# A nanobody against a Methanoplanus FMN reductase

The target was an NADPH-dependent FMN reductase from Methanoplanus, or possibly one domain of it: MKVTGFVGSPRKNGNTAALVFKVLEGAEKAGAETELVYLCDYDFKDCQGCMHCKSSDSCRLEDGMQELYDKIRFSDAIVFGTPVYFSQMSGLMKNFIDRMYALIDREYNSRIDAGIKYSVVMTQGNPNRAAFRDITKTFDFAMHFFEGVNSGWVVAGGLAKPKDVLEQEDILDEAFETGIKLAGQNNSEETGI

The starting binder was a nanobody of 123 residues, numbered here sequentially rather than by an antibody scheme: QVKLEESGGGSVQAGGSLRLSCAASGHIKSDGLVGWFRQVPGKEREGVARIHLLLGVTWYADSVRDRFTISQDNAKNTVYLQMNSLKLEDTAIYYCTLNESNIIGKIEAYKVWGQGTQVTVSS

The two are predicted to dock like this:
């Protein structure tokens, strides 16, 4: 079982990365192999709207997204981590999501295994954790094309400085438990034997 | 090229404290993981504690949680393991290790190991 966390923050030492790492620690506890990926380490363009991926089996842009496609294909579960920028996911995360369109063929079939599990991690200055919950609908809609299974979302609010989230033990615990759930095979069914 | 040197081991009575140090020579990635493992003779190495050098996120084995604290001093390229309320079962050789991969949960990802330092807890 492999779980990959994609961090859509340009601040590699920030709250988003720390919270995604905590989800991955939970997944590792449940026996998963885990990987932390900083999207800002990859040089890739936004989707160009060329539709080449609908007439062939891949995106034609020869950039850093090509390696990221492989990380998606080899993952059994994904964590999307984004700060809330201007009431939305980061531009970096949105660009990543847009480029996943190449993983859908001309007939809207998934080019990756159906039923990939995912979770969403969001970090925000606003202390009201529900203030930007509509962002999760964008992830859920995109993952619908892959028959994705939403395994939870974690929102940390009231954050001002890097690593502020390390002081929020309840949120760190929630992230850890989300990682356990994300890596499990629906544990309630297995324990119900 | 990176070398790890443990220090601070020794003998202590049960209930006492020791502080282990892991000094790195050479260049380390700022986002590496430093771990402490321990080995009792005749047994496999077991993970004790881990710190992500960039993020500051820590992990502890259940057997040492609330008794041991891992910390770092980036200016000195040194990671510390503060061991309090030591028990007889904490007697082991303690190894500092470094994982500079993006893979978190595999001992095989830890490629650099120190020589080990003995901790002996007596009653």

The site spanned a helical face running from the target's Ala17 to Lys29, a neighboring strand from Glu33 to Tyr38, and loop residues including Lys12, Asn13 and Lys163. At the start, the binder's Leu33 in CDR1, His52, Leu55 and Val57 in CDR2, and Ile104 in CDR3 surrounded the target's Phe21. The binder's Arg50 and Asp62 formed salt bridges with the target's Glu25 and Lys29, respectively.

All structures and binding outcomes here were computed, and none was measured in the laboratory. Each trial mutated the best design so far, called the reference, and was compared with it.

## CDR3 and the target's strand

Trial 1 changed isoleucine 104 to leucine and lysine 106 to asparagine, both in CDR3. Ile104 had packed against the target's Phe21 and Leu24 and made a backbone hydrogen bond with Thr34, while Lys106 had rested against Glu33. Predicted binding was improved, and this design became the reference.

Leu104 kept Phe21 and the backbone bond but traded Leu24 for Glu28, and Asn106 hydrogen-bonded to Glu33. The binder's Asn102 and Ile103 gained contacts with the target's Leu36 and Glu33, and its Asp31 paired with Lys12. CDR3 probably sat more snugly along the strand, though neither mutation could be credited alone.

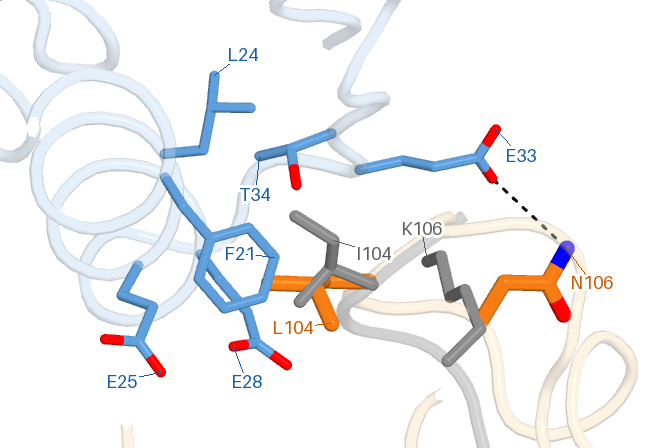
Isoleucine 104 to leucine and lysine 106 to asparagine are shown near the target's Phe21, Glu28, Glu33 and Thr34, with old side chains gray, new ones orange and target residues blue. Each close-up shows one of several predicted models, with close polar atoms joined by dashes; only those that persist from model to model count as bonds in the text.

Trial 2 changed isoleucine 103 to lysine, at a CDR3 position that lay across the target's Glu33 and Glu35. The mutation was predicted to weaken binding and was dropped. Lys103 touched only Glu35, without a salt bridge, while the binder's Asn106 lost Glu33 and its Asp31 lost Lys12. Isoleucine's branched shape, which favors an extended backbone, may have mattered more than an opposite charge.

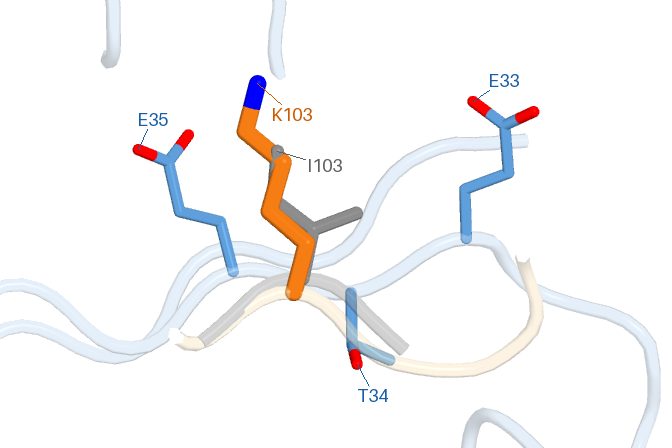
Isoleucine 103 to lysine is shown beside the target's Glu33, Thr34 and Glu35.

Trial 3 combined lysine 29 to serine in CDR1 with serine 101 to glycine and isoleucine 107 to leucine in CDR3. None of the old residues had a consistent contact with the target. The set was expected to enhance affinity, and all three were carried forward. Gly101 only grazed the target's Glu35, and the others still made no lasting contact. The contacts did not explain the gain, although a change in loop shape was possible.

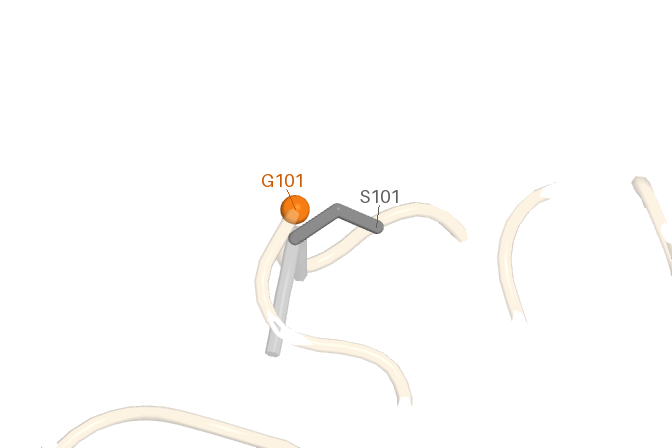
Serine 101 to glycine is shown, with no target residue near enough to draw.

Trial 4 changed aspartate 31 to glutamate in CDR1 and asparagine 102 to lysine in CDR3. Asp31 had paired with the target's Lys12 while lying near the like-charged Asp41. Asn102 had packed against the target's Leu36 and shared a backbone hydrogen bond with it. Predicted binding was greatly reduced, so the reference stayed.

Glu31 behaved much like the aspartate. Lys102 formed a salt bridge with Asp41 but gave up Leu36, and the binder's Asn106 lost its hydrogen bond to Glu33. Loosening CDR3 from the strand was the likely cost, although the two mutations were not separated.

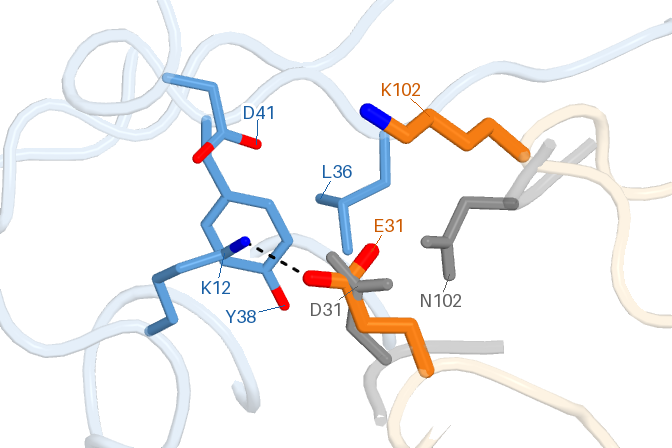
Asparagine 102 to lysine and aspartate 31 to glutamate are shown with the target's Lys12, Leu36, Tyr38 and Asp41.

Trial 5 changed isoleucine 103 to arginine, again replacing the side chain that covered the target's Glu33 and Glu35. This was predicted to be harmful and was not kept. Arg103 made a salt bridge with Glu35, but it also came near the target's positively charged Lys2 and Lys71. Like lysine, it left Glu33 and cost the binder's Asn106 its hydrogen bond there. That shared loss suggested that isoleucine helped hold the neighboring contact in place.

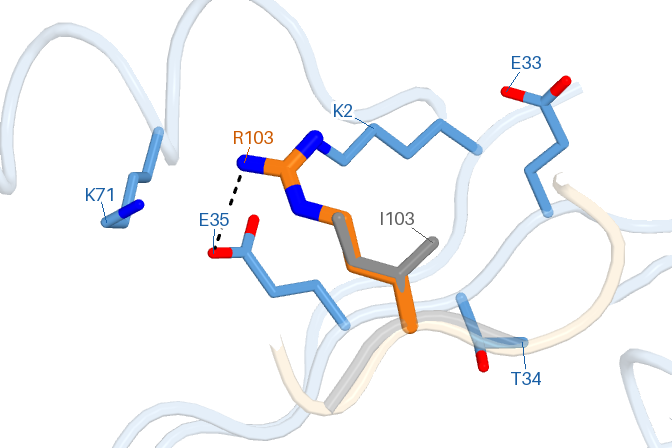
Isoleucine 103 to arginine is shown among the target's Lys2, Glu33, Glu35 and Lys71.

## The helical face and its surroundings

Trial 6 changed tyrosine 110 to tryptophan, at a CDR3 position with no regular target contact. The mutation was predicted to strengthen binding and joined the reference. Trp110 also stayed clear of the target, but the binder's Arg50 gained a salt bridge with Glu28, and its Asp62 paired with Lys29 in this model. The larger ring may have acted indirectly, by adjusting how the nanobody met the helix.

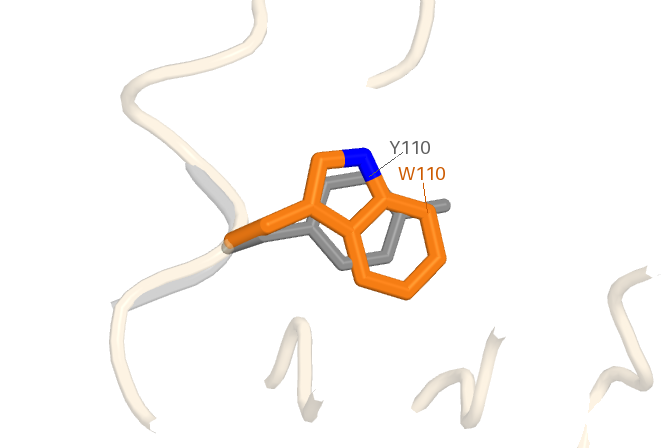
Tyrosine 110 to tryptophan is shown, with no target residue close enough to appear.

Trial 7 changed leucine 104 to isoleucine, restoring the starting residue. Leu104 had packed against the target's Phe21 and Glu28, with its backbone bonded to Thr34. The reversal was expected to reduce affinity, and leucine was retained.

Ile104 kept the backbone bond but left Phe21, touching Glu25, Glu28 and the target's terminal Ile193 instead. The binder's Arg50 lost Glu28, and new contacts with the target's tail apparently did not compensate. In this setting, leucine's branch, one carbon farther from the backbone, seemed to fit better against Phe21.

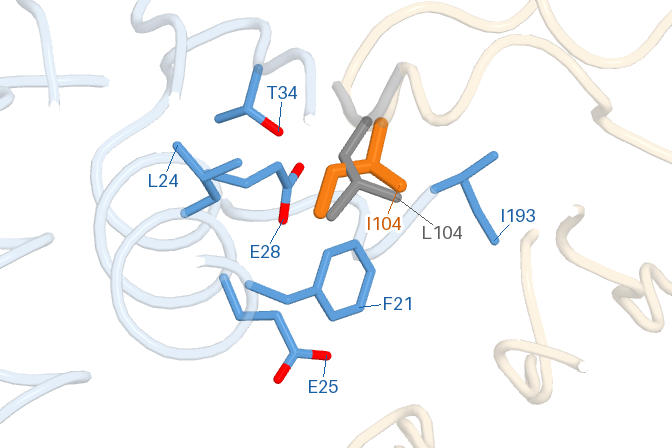
Leucine 104 to isoleucine is shown with the target's Phe21, Glu25, Glu28, Thr34 and Ile193.

Trial 8 made the same kind of swap in CDR1, leucine 33 to isoleucine, where the old side chain touched the target's Phe21. It was predicted to be helpful and was carried forward. Ile33 still packed against Phe21, the binder's Val57 regained contact with Ala18, and its Asp31 no longer lay close to the target's Asp41. Better packing and less repulsion could have explained the gain. The preferred isomer thus depended on the position, even around the same aromatic ring.

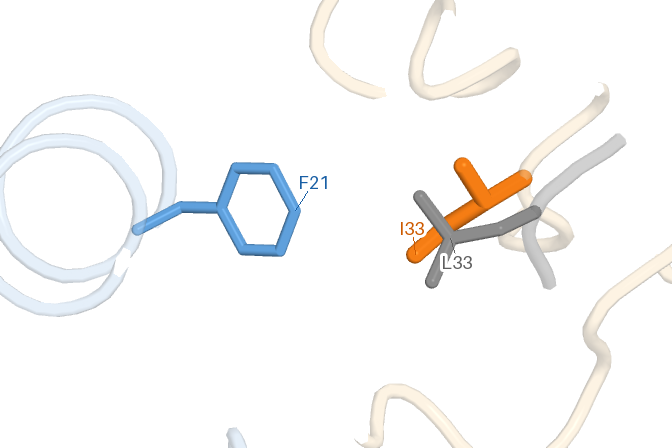
Leucine 33 to isoleucine is shown next to the target's Phe21.

Trial 9 combined glycine 56 to aspartate and threonine 58 to histidine in CDR2 with glycine 105 to tyrosine in CDR3. Gly56 had brushed the target's Lys163 and Leu166, Thr58 had lightly touched Lys22 and Glu25, and Gly105 had made a backbone hydrogen bond to Glu28. Together they were predicted to weaken binding sharply, and none was kept.

Each new residue found partners: Asp56 formed a salt bridge with Lys163, His58 made a backbone hydrogen bond to Lys22, and Tyr105 packed against Glu28, Lys29 and Ile193. However, the nanobody shifted, separating its Arg50 from Glu28 and its Asn102 from Leu36. The added contacts probably came at the expense of the overall fit.

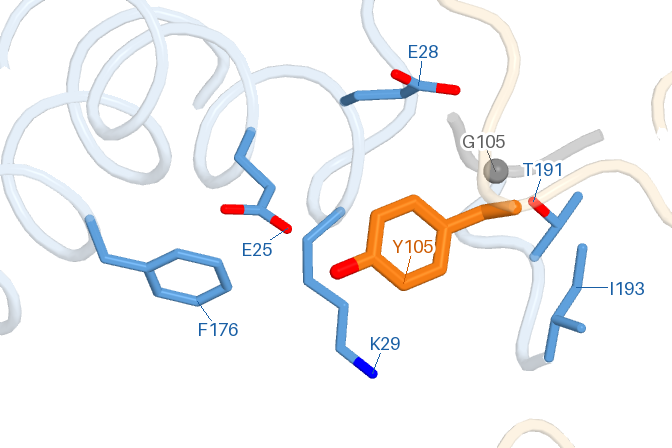
Glycine 105 to tyrosine is shown near the target's Glu28, Lys29 and Ile193, with the old binder laid onto the new pose.

## Where CDR2 and CDR3 met the site

Trial 10 changed asparagine 106 to glutamate. This CDR3 asparagine had packed against the target's Glu33 and hydrogen-bonded to it. Predicted binding was much reduced, and the asparagine stayed. Glu106 still touched Glu33, but the hydrogen bond was gone. An amide can donate a hydrogen bond to a carboxylate, whereas another carboxylate repels it, which likely accounted for the loss.

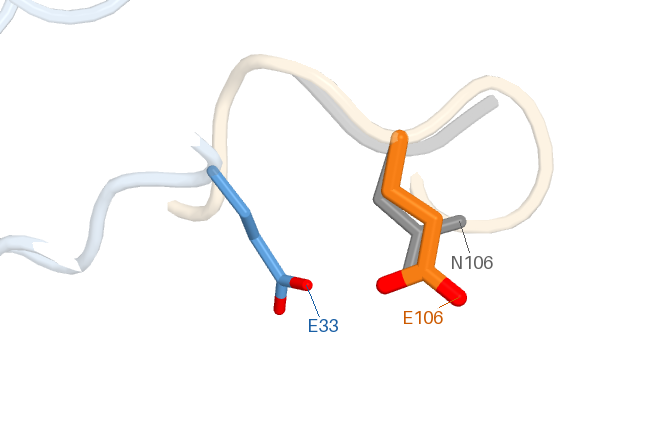
Asparagine 106 to glutamate is shown beside the target's Glu33.

Trial 11 changed aspartate 31 to serine, leucine 55 to phenylalanine and leucine 104 to phenylalanine. Asp31 by then rested against the target's Tyr38. Leu55, in CDR2, had nestled against Asn13, Ala17, Ala18 and Phe21, while Leu104 had touched Phe21 and Glu28 and bonded to Thr34.

The combination was expected to reduce affinity severely and was discarded. The model could not place the binder reliably, so no new contacts could be read. Two extra rings may have crowded Phe21, but no single mutation could be blamed.

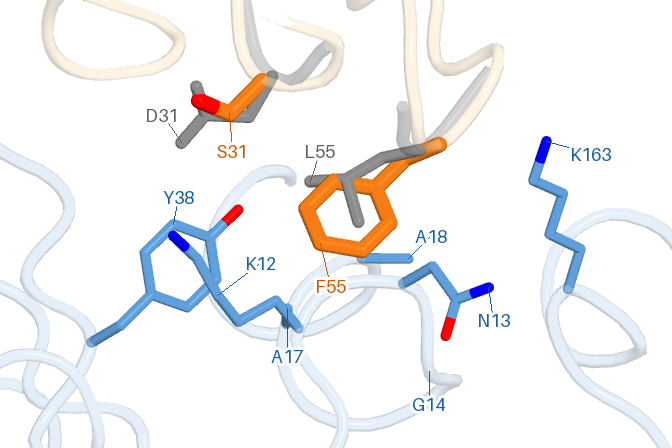
Leucine 55 to phenylalanine and aspartate 31 to serine are shown near the target's Asn13, Ala17, Ala18 and Tyr38, with the variant laid onto the earlier design's pose.

Trial 12 paired tryptophan 59 to methionine in CDR2 with asparagine 102 to threonine. Trp59 had only skimmed the target's Glu25, and Asn102 had held Leu36 through packing and a backbone hydrogen bond. The pair was predicted to be very harmful and was left behind. Yet Met59 packed against Glu25 and Phe176, and Thr102 kept the Leu36 contacts while adding a hydrogen bond to that residue's backbone. These contacts offered no explanation, and either mutation could have been responsible.

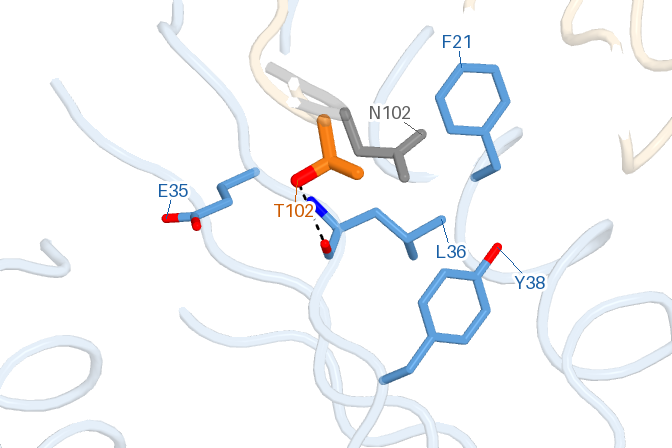
Asparagine 102 to threonine is shown with the target's Phe21, Glu35, Leu36 and Tyr38.

Trial 13 changed asparagine 102 to serine on its own, again at the contact with the target's Leu36. Predicted binding was strongly reduced, leaving the reference in place. Ser102 lost Leu36 and made a backbone hydrogen bond to Thr34 instead. The binder's Ile103 also lost Glu35, and its Asn106 lost the hydrogen bond to Glu33. Asparagine's size and shape seemed to help align this stretch, although the threonine design showed that keeping Leu36 was no guarantee.

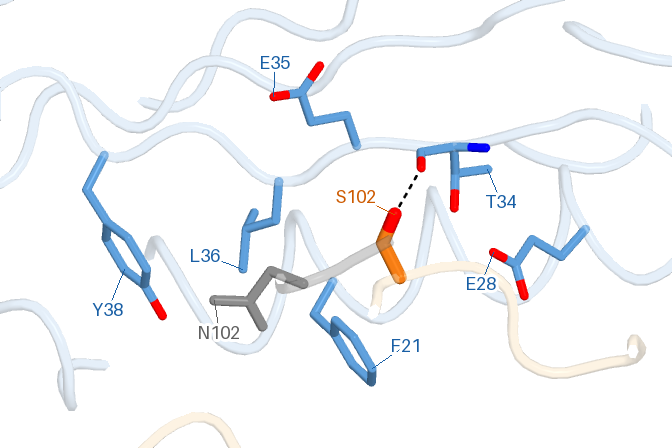
Asparagine 102 to serine is shown along the target's Thr34, Glu35, Leu36 and Tyr38.

Trial 14 changed leucine 55 to methionine, replacing the side chain seated against the target's Asn13, Ala17, Ala18 and Phe21. Although conservative, the mutation was predicted to weaken binding greatly and was not adopted. Met55 kept the helix contacts but lost Asn13, and the binder's Asp31 again approached the target's Asp41. This hollow appeared to need leucine's particular shape as well as its hydrophobicity.

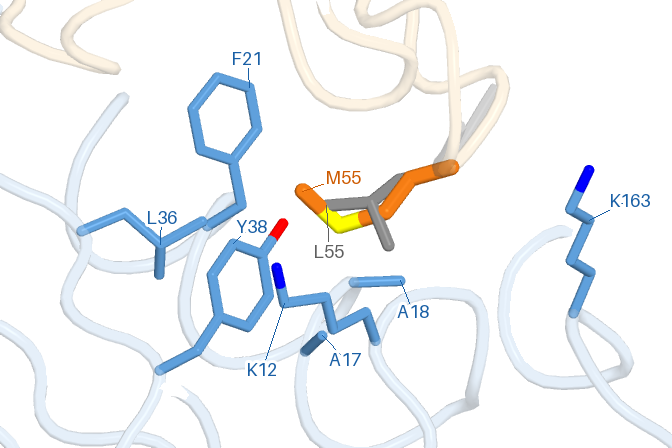
Leucine 55 to methionine is shown against the target's Ala17, Ala18 and Phe21.

Trial 15 combined arginine 50 to proline, leucine 55 to isoleucine and glycine 105 to asparagine. Arg50 had formed salt bridges with the target's Glu25 and Glu28, Leu55 had filled the hollow beside Phe21, and Gly105 had bonded to Glu28 through its backbone.

This set was expected to reduce affinity drastically and was set aside. No dependable binding arrangement emerged. Proline removed the positive charge and could have distorted the nanobody's own strand, but the other mutations were also plausible causes.

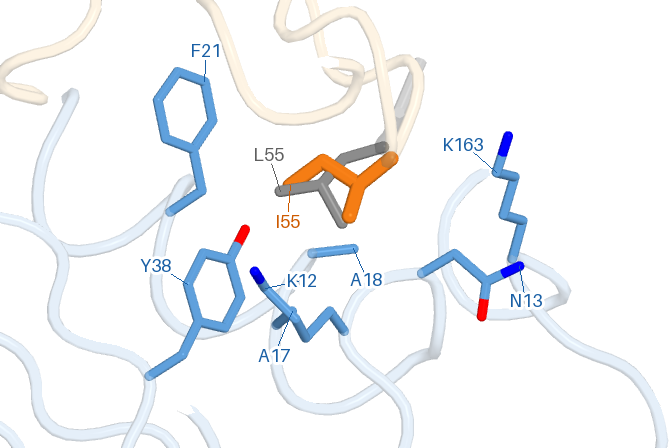
Leucine 55 to isoleucine is shown near the target's Asn13, Ala17, Ala18 and Phe21.

Trial 16 changed glycine 105 to glutamate, where the backbone had hydrogen-bonded to the target's Glu28. The mutation was predicted to be highly harmful and was dropped. Glu105 kept that bond and packed against Glu28, but the binder's Arg50 lost Glu28, its Leu54 lost Lys12, and its Asn102 lost the backbone bond to Leu36. The Arg50 and Asn102 losses echoed the design with the uncharged Tyr105. Charge may have contributed, but the likelier common cause was that this turn needed glycine's small size or flexibility.

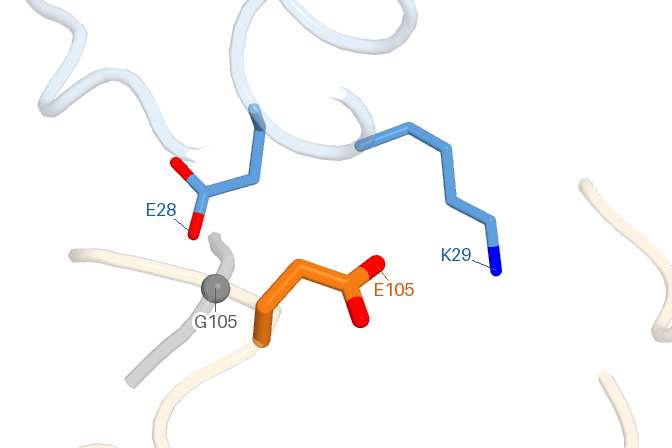
Glycine 105 to glutamate is shown by the target's Glu28 and Lys29, with the old binder laid onto the new pose.

## What the target asked of a binder

The best design overall was the reference established in trial 8: QVKLEESGGGSVQAGGSLRLSCAASGHISSDGIVGWFRQVPGKEREGVARIHLLLGVTWYADSVRDRFTISQDNAKNTVYLQMNSLKLEDTAIYYCTLNEGNILGNLEAWKVWGQGTQVTVSS

It differed from the start at Ser29, Ile33, Gly101, Leu104, Asn106, Leu107 and Trp110. Its predicted binding was greatly improved, and its interface was modelled with confidence.

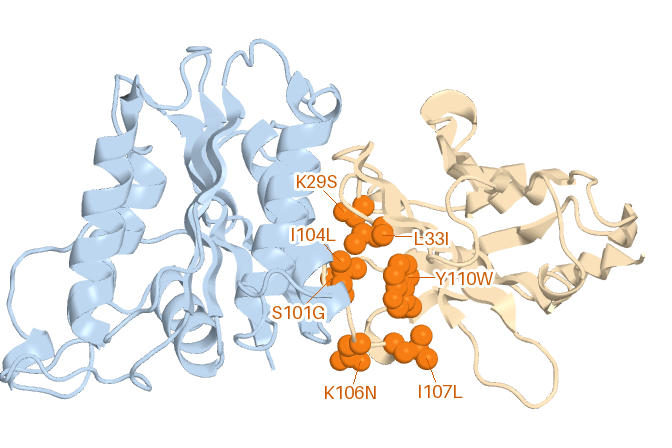
The whole final complex is shown with the target pale blue, the binder pale orange and the side chains that differ from the start as orange spheres.

The predictions favored a closely fitted, largely nonpolar cluster around the target's Phe21, with isoleucine at binder position 33 and leucine at 55 and 104. His52 and Val57 completed that cluster, and Leu54 reached the target's Lys12, Asn13 and Lys163, but these three were never varied. Along the target's strand, the favored CDR3 had Asn102 against Leu36, Ile103 across Glu33 and Glu35, the backbone of Leu104 bonded to Thr34, glycine at 105, and Asn106 hydrogen-bonded to Glu33. The binder's Arg50 answered the acidic Glu25 and Glu28, and its Asp62 answered Lys29, though neither was tested alone. Tryptophan was favored at 110 without touching the target.

The predictions argued against long positive side chains at 103, a negative charge at 106, a side chain at 105, and replacing Asn102 or Leu55, even with similar residues. Above all, they favored keeping the fit around Phe21 and along the strand over adding a salt bridge that disturbed it.